# Fitting a nanobody to a bacterial RNA-binding protein

A helical protein surface that mixes greasy side chains with polar and charged ones poses a chemical problem: a binder must cover the first kind without stranding the second away from water. Here that surface belongs to a bacterial RNA-binding protein, and the binder is a nanobody. All the complexes are computer models, and every binding outcome is a prediction drawn from them, not a measurement.

Target sequence: MVELEKVLLNLVTPMVEEANSLDVRQMPSLNENEIILYVYAKSEDVARLIGRQGSMASALRQMMSIASRIEDKKITIKFETLTL

Starting nanobody: QVQLQESGGGLVQPGGSLRLSCAASGSISSFLAIGWYRQPPGKQREWVATILSNGNTFYADSVKGRFAISRDNAKNTVYLQMNDLKPEDTAVYYCNAVSLWSQSWGQGTQVTVSS

Modelled complex:
């Protein structure tokens, strides 16, 4: 729960230029079989974290599945651009 | 907790090759991801490559096709094979490992590509 936010933060922090603008939160889900994590960052860093054709976002999702030890749950990671 | 030690850097001519090693002082089975980052002179640190605990690999566009990341579980070591090196690859290369509880950085190894 809290640890998942910290794990994702630790994974993304070295990939961004503006770490001070970076924030990771787990949001409520209506579906018990779903875990939703939001990553907030500046525009260029969001693009970097998604990667070409979503390849980096897919990698982060795979890592979070392993970290959660939840093989039957869907891990959803969403990225939001912060406006200063 | 776990210490990382990079080695294999040095001076090389353009077109040359180097293999970097990142040796862990303890078990690497608890790491989710191990990656290489580099800091070119006067620039911010940038991501190079990552290998996940499931074996999947990812690369920055600037190194795709030239660099290959791999791991040897028996030796608790991750490698970065760098081929067709260019002057813009000159940087201090750092190893980073992320676990459920922490992350660890190595001290860095200098790679200089100079004609």
């Amino acid at each position: 729960m809290v640890e998942l936010e910290k794990v994702l933060l630790n994974l993304v922090t070295p990939m961004v230029e503006e770490a001070n603008s970076l924030d990771v939160r787990q949001m409520p889900s209506l579906n018990e079989n779903e875990i939703i994590l939001y990553v907030y960052a500046k525009s260029e860093d969001v693009a970097r974290l998604i990667g070409r054709q979503g390849s980096m976002a897919s990698a982060l999702r795979q890592m979070m599945s392993i970290a959660s030890r939840i093989e039957d749950k869907k891990i959803t990671i969403k990225f939001e651009t912060l406006t200063l | 907790q776990v210490q990382l030690q990079e080695s294999g850097g040095g001076l090389v001519q353009p077109g040359g090759s180097l293999r970097l090693s990142c040796a862990a002082s303890g078990s690497i089975s608890s790491f989710l991801a191990i990656g290489w980052y580099r800091q070119p002179p006067g620039k911010q640190r940038e991501w190079v490559a990552t290998i996940l605990s499931n074996g999947n690999t990812f690369y920055a566009d600037s190194v795709k096709g030239r660099f290959a990341i791999s791991r040897d579980n028996a030796k608790n070591t991750v490698y970065l094979q760098m081929n067709d090196l260019k002057p813009e690859d000159t940087a201090v290369y750092y190893c980073n490992a992320v676990s459920l509880w922490s992350q660890s950085w190595g001290q860095g190894t200098q790679v200089t590509v100079s004609s």

Residues are numbered sequentially along each chain, not by an antibody scheme. Every substitution is in the nanobody, and each variant is compared with the reference, the best design so far. At the outset, the nanobody's three binding loops (CDR1, CDR2 and CDR3) and its framework all touch the target.

## N56S

Problem: N56 in CDR2 hydrogen-bonds to the target's Q62. What happens with a shorter serine?

Solution: The variant comes out ahead in the prediction and becomes the reference. S56 only grazes Q62, and the binder's L32 loses contact with the target's I66. These losses do not explain the gain, but the original hydrogen bond appears dispensable.

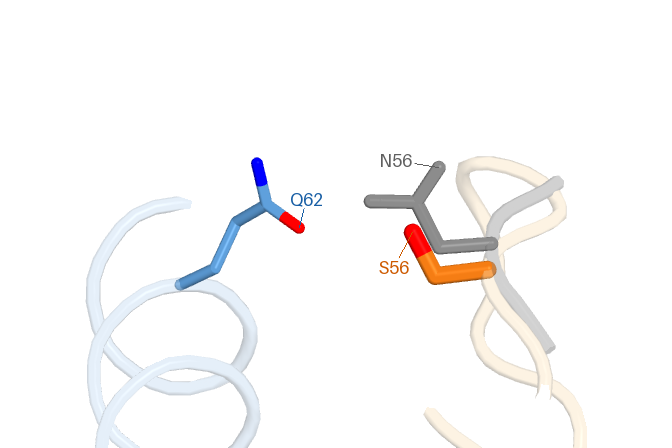
N56S beside the target's Q62, with the old side chain gray, the new one orange and target residues blue. These views use one predicted model apiece and draw its polar contacts as dashes; only those that persist from model to model count as bonds in the text.

## A33S

Problem: A33 in CDR1 just brushes the target's L11. What does adding a hydroxyl do?

Solution: It is predicted to impair binding, so alanine stays. S33 touches L11 just as lightly. A polar group may be costly beside a leucine, which offers it no hydrogen bond.

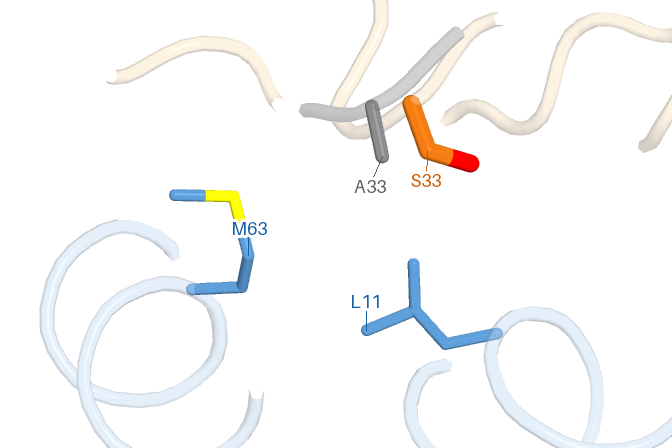
A33S with the target's L11 and M63.

## N54S

Problem: In the reference, N54 of CDR2 hydrogen-bonds to the target's Q62. How does serine compare here?

Solution: The variant scores below the reference and is set aside. Its placement on the target is uncertain, so no new contacts can be trusted. Serine may be too short to stand in for the amide.

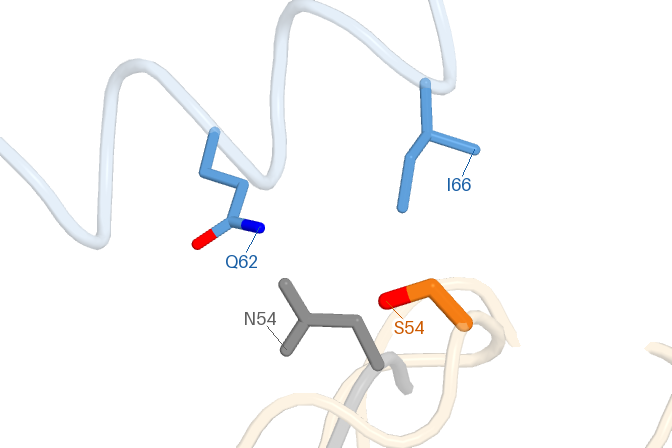
N54S with the target's Q62 and I66.

## F58R

Problem: F58 in CDR2 rests against the target's S55 and A59. What follows when its ring gives way to arginine?

Solution: A large predicted loss follows, and F58 is kept. The model finds no reliable pose. A flexible, charged chain is probably a poor replacement for a flat ring lying on a helix.

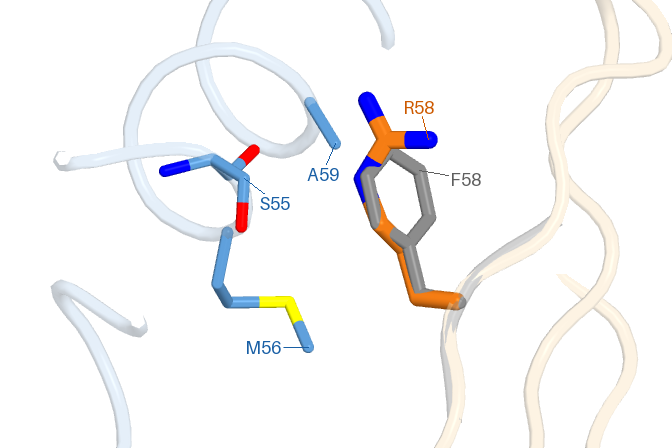
F58R, laid onto the earlier design's pose, with the target's S55, M56 and A59.

## L32E

Problem: L32 in CDR1 contacts the target's A67. How does a negatively charged glutamate fare?

Solution: It comes out behind in the prediction, and leucine remains. E32 makes no stable contact, and the salt bridge from the binder's D61 to the target's R52 disappears. A carboxylate likely prefers water to this nonpolar patch.

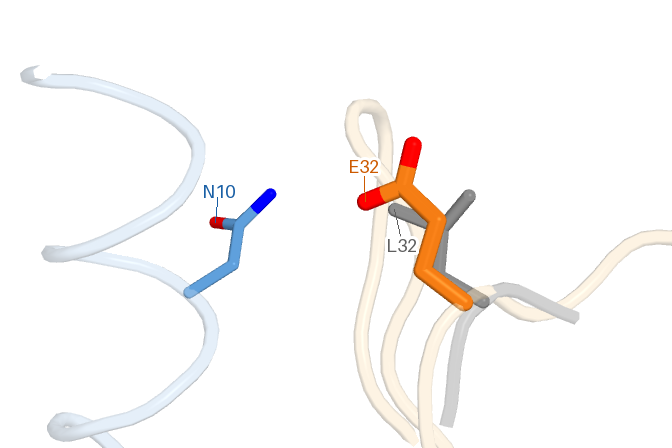
L32E, with the old binder laid onto the new pose and the target's N10 drawn.

## N54Y

Problem: Tyrosine is bulkier than N54, the partner of the target's Q62, but can also hydrogen-bond. What does this exchange do?

Solution: The variant scores far below the reference and is dropped, again without a dependable pose. Since both a smaller and a larger side chain lose, asparagine's particular reach and geometry may be what suits Q62.

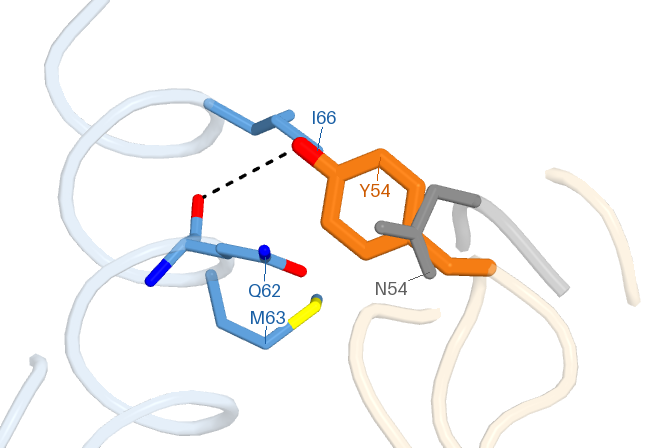
N54Y with the target's Q62, M63 and I66.

## Q103I

Problem: Q103 in CDR3 skims the target's N10 and P14. What changes with a branched, nonpolar isoleucine?

Solution: The substitution is predicted to improve binding greatly and is carried forward. I103 settles against the target's N10 and T13. Both are polar, but their carbon atoms offer a surface that a compact hydrocarbon can plausibly cover better than glutamine does.

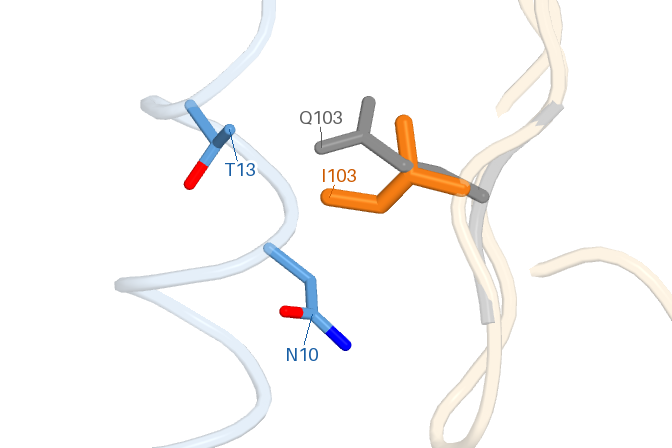
Q103I, with the old binder laid onto the new pose, beside the target's N10 and T13.

## F58R with I103 in place

Problem: In the new reference, F58 lies against the target's A59, Q62, M63 and I66. How does arginine do in this setting?

Solution: The variant comes out far behind in the prediction and is not kept. R58 hydrogen-bonds to Q62 and leans on Q62 and M63, while the binder's Q44 gains a hydrogen bond to the target's E17. The new bonds apparently cannot repay the loss of the ring's broader packing.

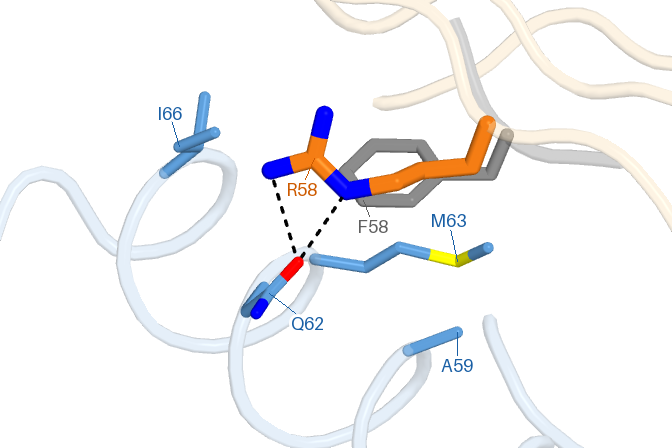
F58R with the target's A59, Q62, M63 and I66.

## F58P

Problem: What if the same F58, spanning the target's A59, Q62, M63 and I66, becomes a small, rigid proline?

Solution: The predicted loss is large, so the reference stands. P58 retains only A59, and the pose shifts. The binder's V98 and L100 pick up the target's L11 and V2, but its R45 loses hydrogen bonds to the backbone of the target's P14 and V16, and its W47 leaves the target's M63. Proline covers less surface and may also distort the binder's backbone.

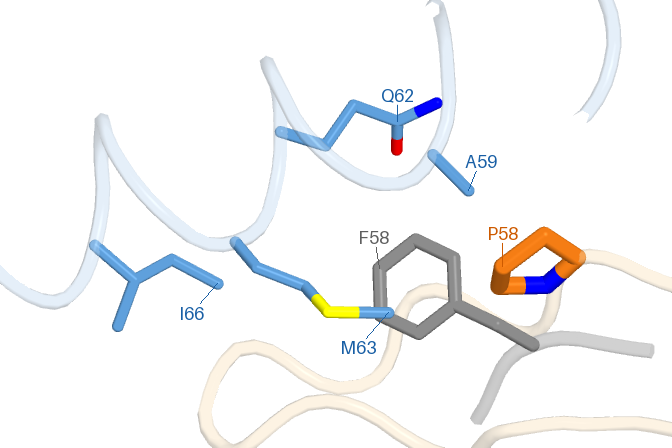
F58P with the target's A59, Q62, M63 and I66.

## I103N

Problem: I103 sits on the target's N10 and T13. What is the effect of asparagine, similar in size but polar?

Solution: It scores far below the reference, and I103 stays. N103 holds only N10, and the pose moves. The binder's V98 and L100 gain the target's L11 and A67, while its Q44 and R45 lose hydrogen bonds to the target's R48 and to the backbone of P14 and V16. Nonpolar character seems to matter at position 103.

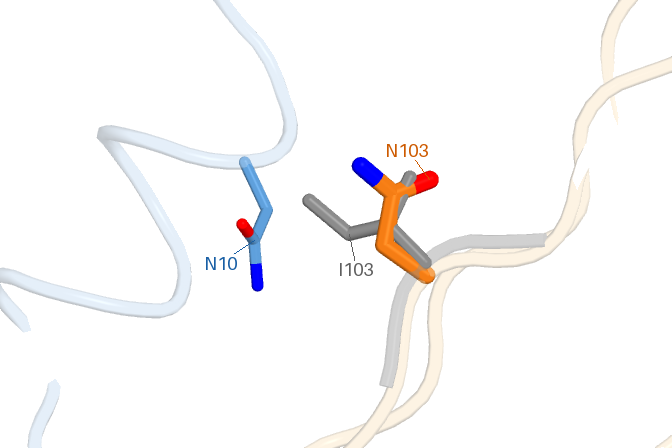
I103N, with the old binder laid onto the new pose, beside the target's N10.

## L52F

Problem: L52 in CDR2 touches the target's M63 and I66. How does the larger phenylalanine fare?

Solution: It brings a predicted gain and joins the reference. The pose shifts, and F52 nestles among the target's M56, A59, L60 and M63. The binder's L32, W47 and T50 gain the target's I66, R48 and M15, respectively, while its Y37 leaves M15 and its Q44 leaves E17 and R48. Flexible methionines mold well around a ring, which may explain the result, though the wider rearrangement could contribute.

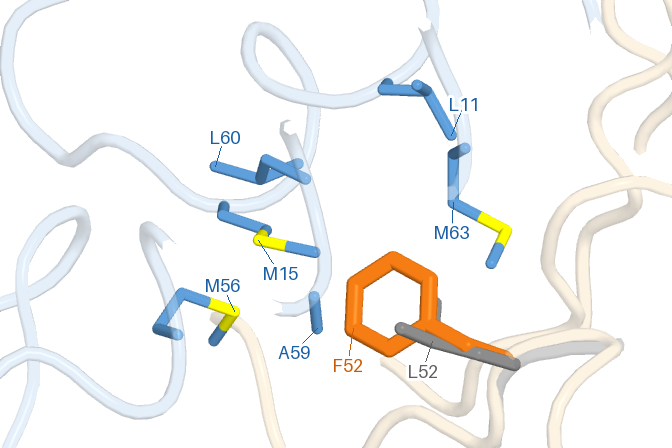
L52F, with the old binder laid onto the new pose, among the target's L11, M15, M56, A59, L60 and M63.

## W101D

Problem: W101 in CDR3 leans on the target's V2. What happens when a small, charged aspartate replaces it?

Solution: The two designs come out about level in the prediction, and W101 is retained. D101 has no lasting contact with the target, which suggests that the tryptophan's contact near the chain's end adds little.

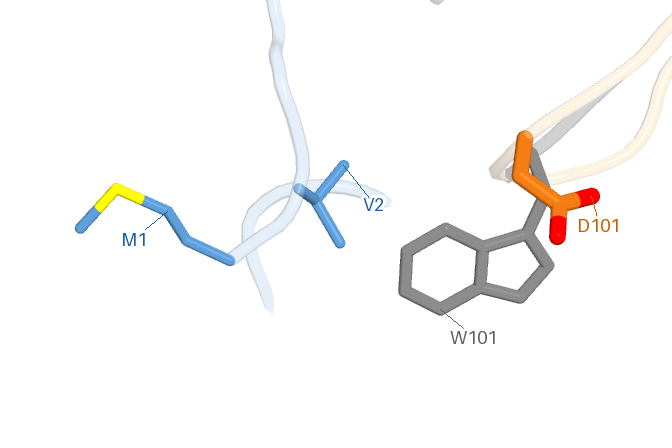
W101D with the target's M1 and V2.

## L32F

Problem: L32 now contacts the target's M63 and I66. What does phenylalanine do at this position?

Solution: The variant scores below the reference and is discarded. F32 lies instead against the target's V7, L11 and A67, and the binder's W101 loses the target's V2. The ring may be too bulky for the place that leucine occupies.

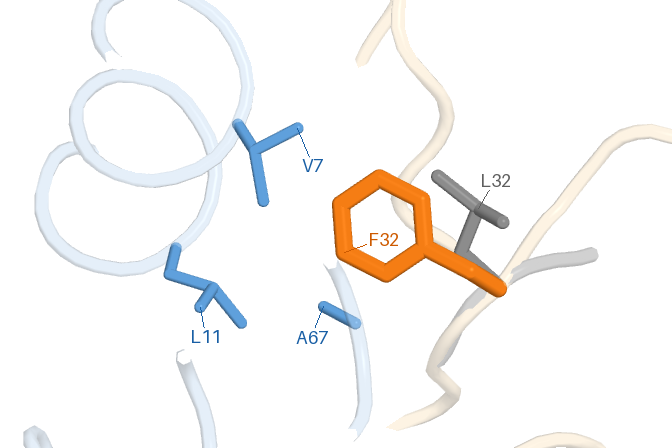
L32F, with the old binder laid onto the new pose, beside the target's V7, L11 and A67.

## I103V

Problem: In the current pose, I103 meets the target's N10 and P14. How does valine, one carbon smaller, compare?

Solution: Predicted binding is essentially unchanged, and isoleucine stays. V103 keeps only N10, while the binder's L100 gains the target's I70. A branched hydrocarbon seems to be enough, even a smaller one.

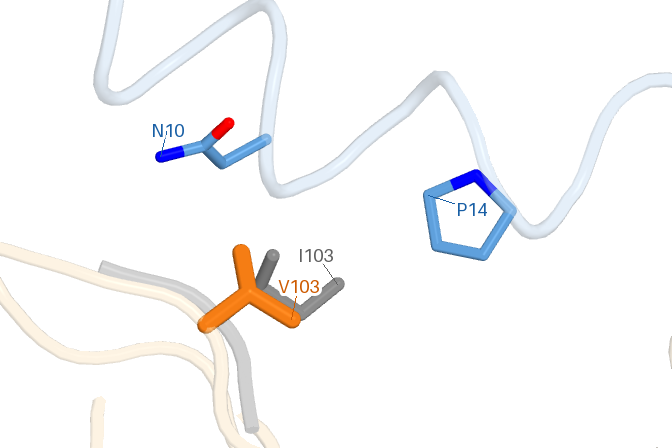
I103V with the target's N10 and P14.

## F58H

Problem: F58 now covers the target's S55, M56 and A59. What comes of a smaller, more polar histidine ring?

Solution: The variant scores about even with the reference, which keeps F58. H58 still covers S55 and M56, and the binder's L100 gains the target's V2. Set beside the arginine and proline results, this suggests that a flat aromatic shape counts for more than strict hydrophobicity.

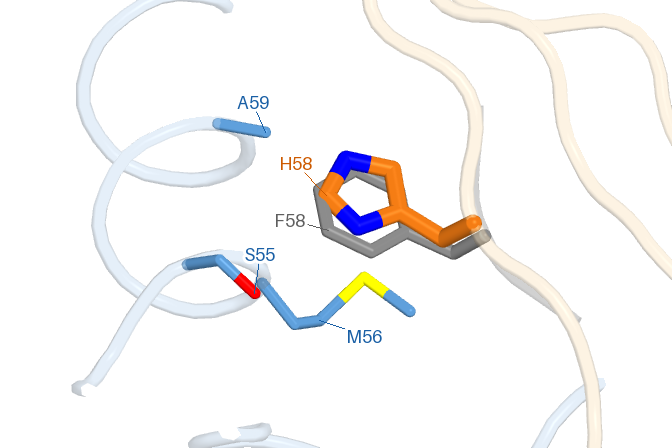
F58H with the target's S55, M56 and A59.

## L32Y

Problem: How does tyrosine, a ring with a polar tip, perform in place of L32 against the target's M63 and I66?

Solution: It is predicted to impair binding, so L32 remains. Y32 keeps both contacts and adds the target's A67, but the binder's W101 leaves the target's V2. The loss of V2 is a weak explanation, given W101D. With both rings and glutamate behind leucine, a medium-sized aliphatic side chain appears to fit best.

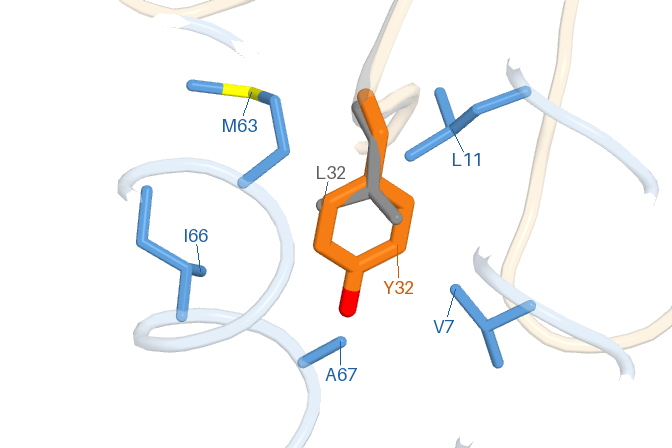
L32Y with the target's V7, L11, M63, I66 and A67.

## I103E

Problem: What does a charged glutamate do where I103 meets the target's N10 and P14?

Solution: The variant falls far behind in the prediction and is not carried forward. E103 hardly reaches N10, although the binder's L100 gains the target's V2. Like glutamine and asparagine, glutamate probably gives up too much contact with water for the little packing it achieves.

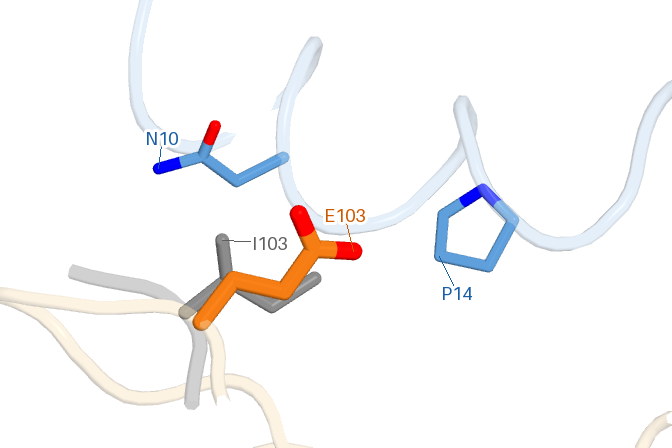
I103E with the target's N10 and P14.

## F52R

Problem: F52 is surrounded by the target's M56, A59, L60 and M63. What happens with a long, positively charged arginine?

Solution: The result is a large predicted loss, and F52 stays. No trustworthy pose emerges. The likely cause is a charge placed among nonpolar side chains that cannot compensate for it.

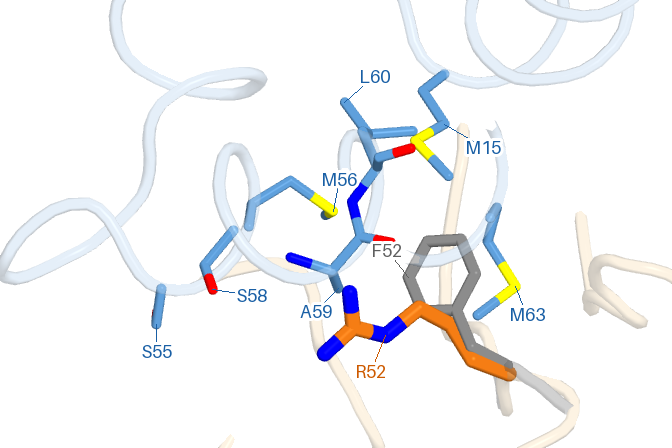
F52R, laid onto the earlier design's pose, with the target's M15, S55, M56, S58, A59, L60 and M63.

## S102Y

Problem: S102 in CDR3 makes only glancing contact with the target's N10. How does a much larger tyrosine fare?

Solution: The variant scores above the reference and replaces it. Y102 also just brushes N10, while the binder's L100 gains the target's V2 and its I103 loses the target's P14. These contacts leave the gain unexplained, though an effect on the loop's shape is possible.

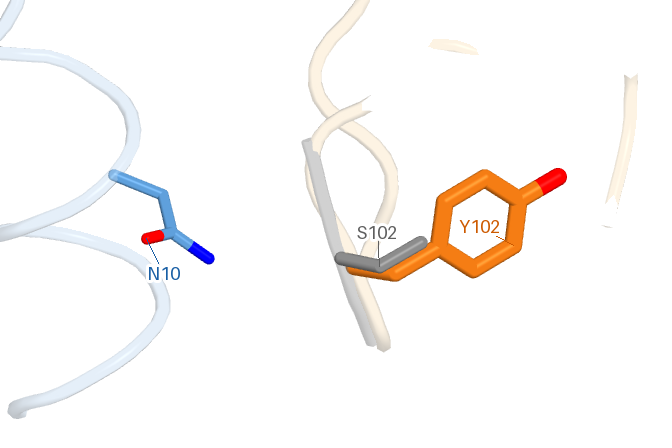
S102Y with the target's N10.

## What this target wants

The best design overall carries L52F, N56S, S102Y and Q103I. It scores far above the starting nanobody, and its interface is modelled with confidence.

Final nanobody: QVQLQESGGGLVQPGGSLRLSCAASGSISSFLAIGWYRQPPGKQREWVATIFSNGSTFYADSVKGRFAISRDNAKNTVYLQMNDLKPEDTAVYYCNAVSLWYISWGQGTQVTVSS

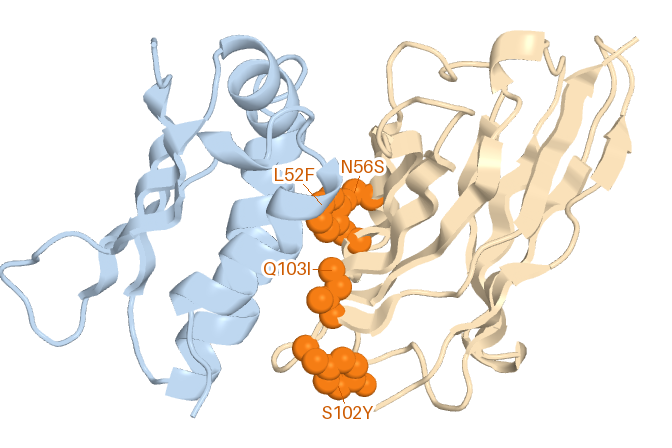
The whole final complex, with the target pale blue, the binder pale orange and the side chains that differ from the start as orange spheres.

The predictions favor nonpolar packing along the target's helices. In CDR2, they favor phenylalanine at 52, among the target's M15, M56, A59, L60 and M63, and an aromatic ring at 58, either phenylalanine or histidine. Asparagine is preferred at 54, where it hydrogen-bonds to the target's Q62, and serine at 56. In CDR1, they favor leucine at 32, against the target's M63 and I66, and alanine over serine at 33.

In CDR3, they favor isoleucine or valine at 103, against the target's N10, and tyrosine over serine at 102, while 101 tolerates aspartate. The binder's Y37, Q44, W47, T50, V98, L100 and W105 complete the modelled interface, but no variant tests them.

The predictions argue against charges at binder positions 32, 52, 58 and 103, polar amides at 103, proline at 58, and aromatic bulk at 32 or 54. Matching each side chain's shape and polarity to its patch of the target appears to matter more than simply adding contacts.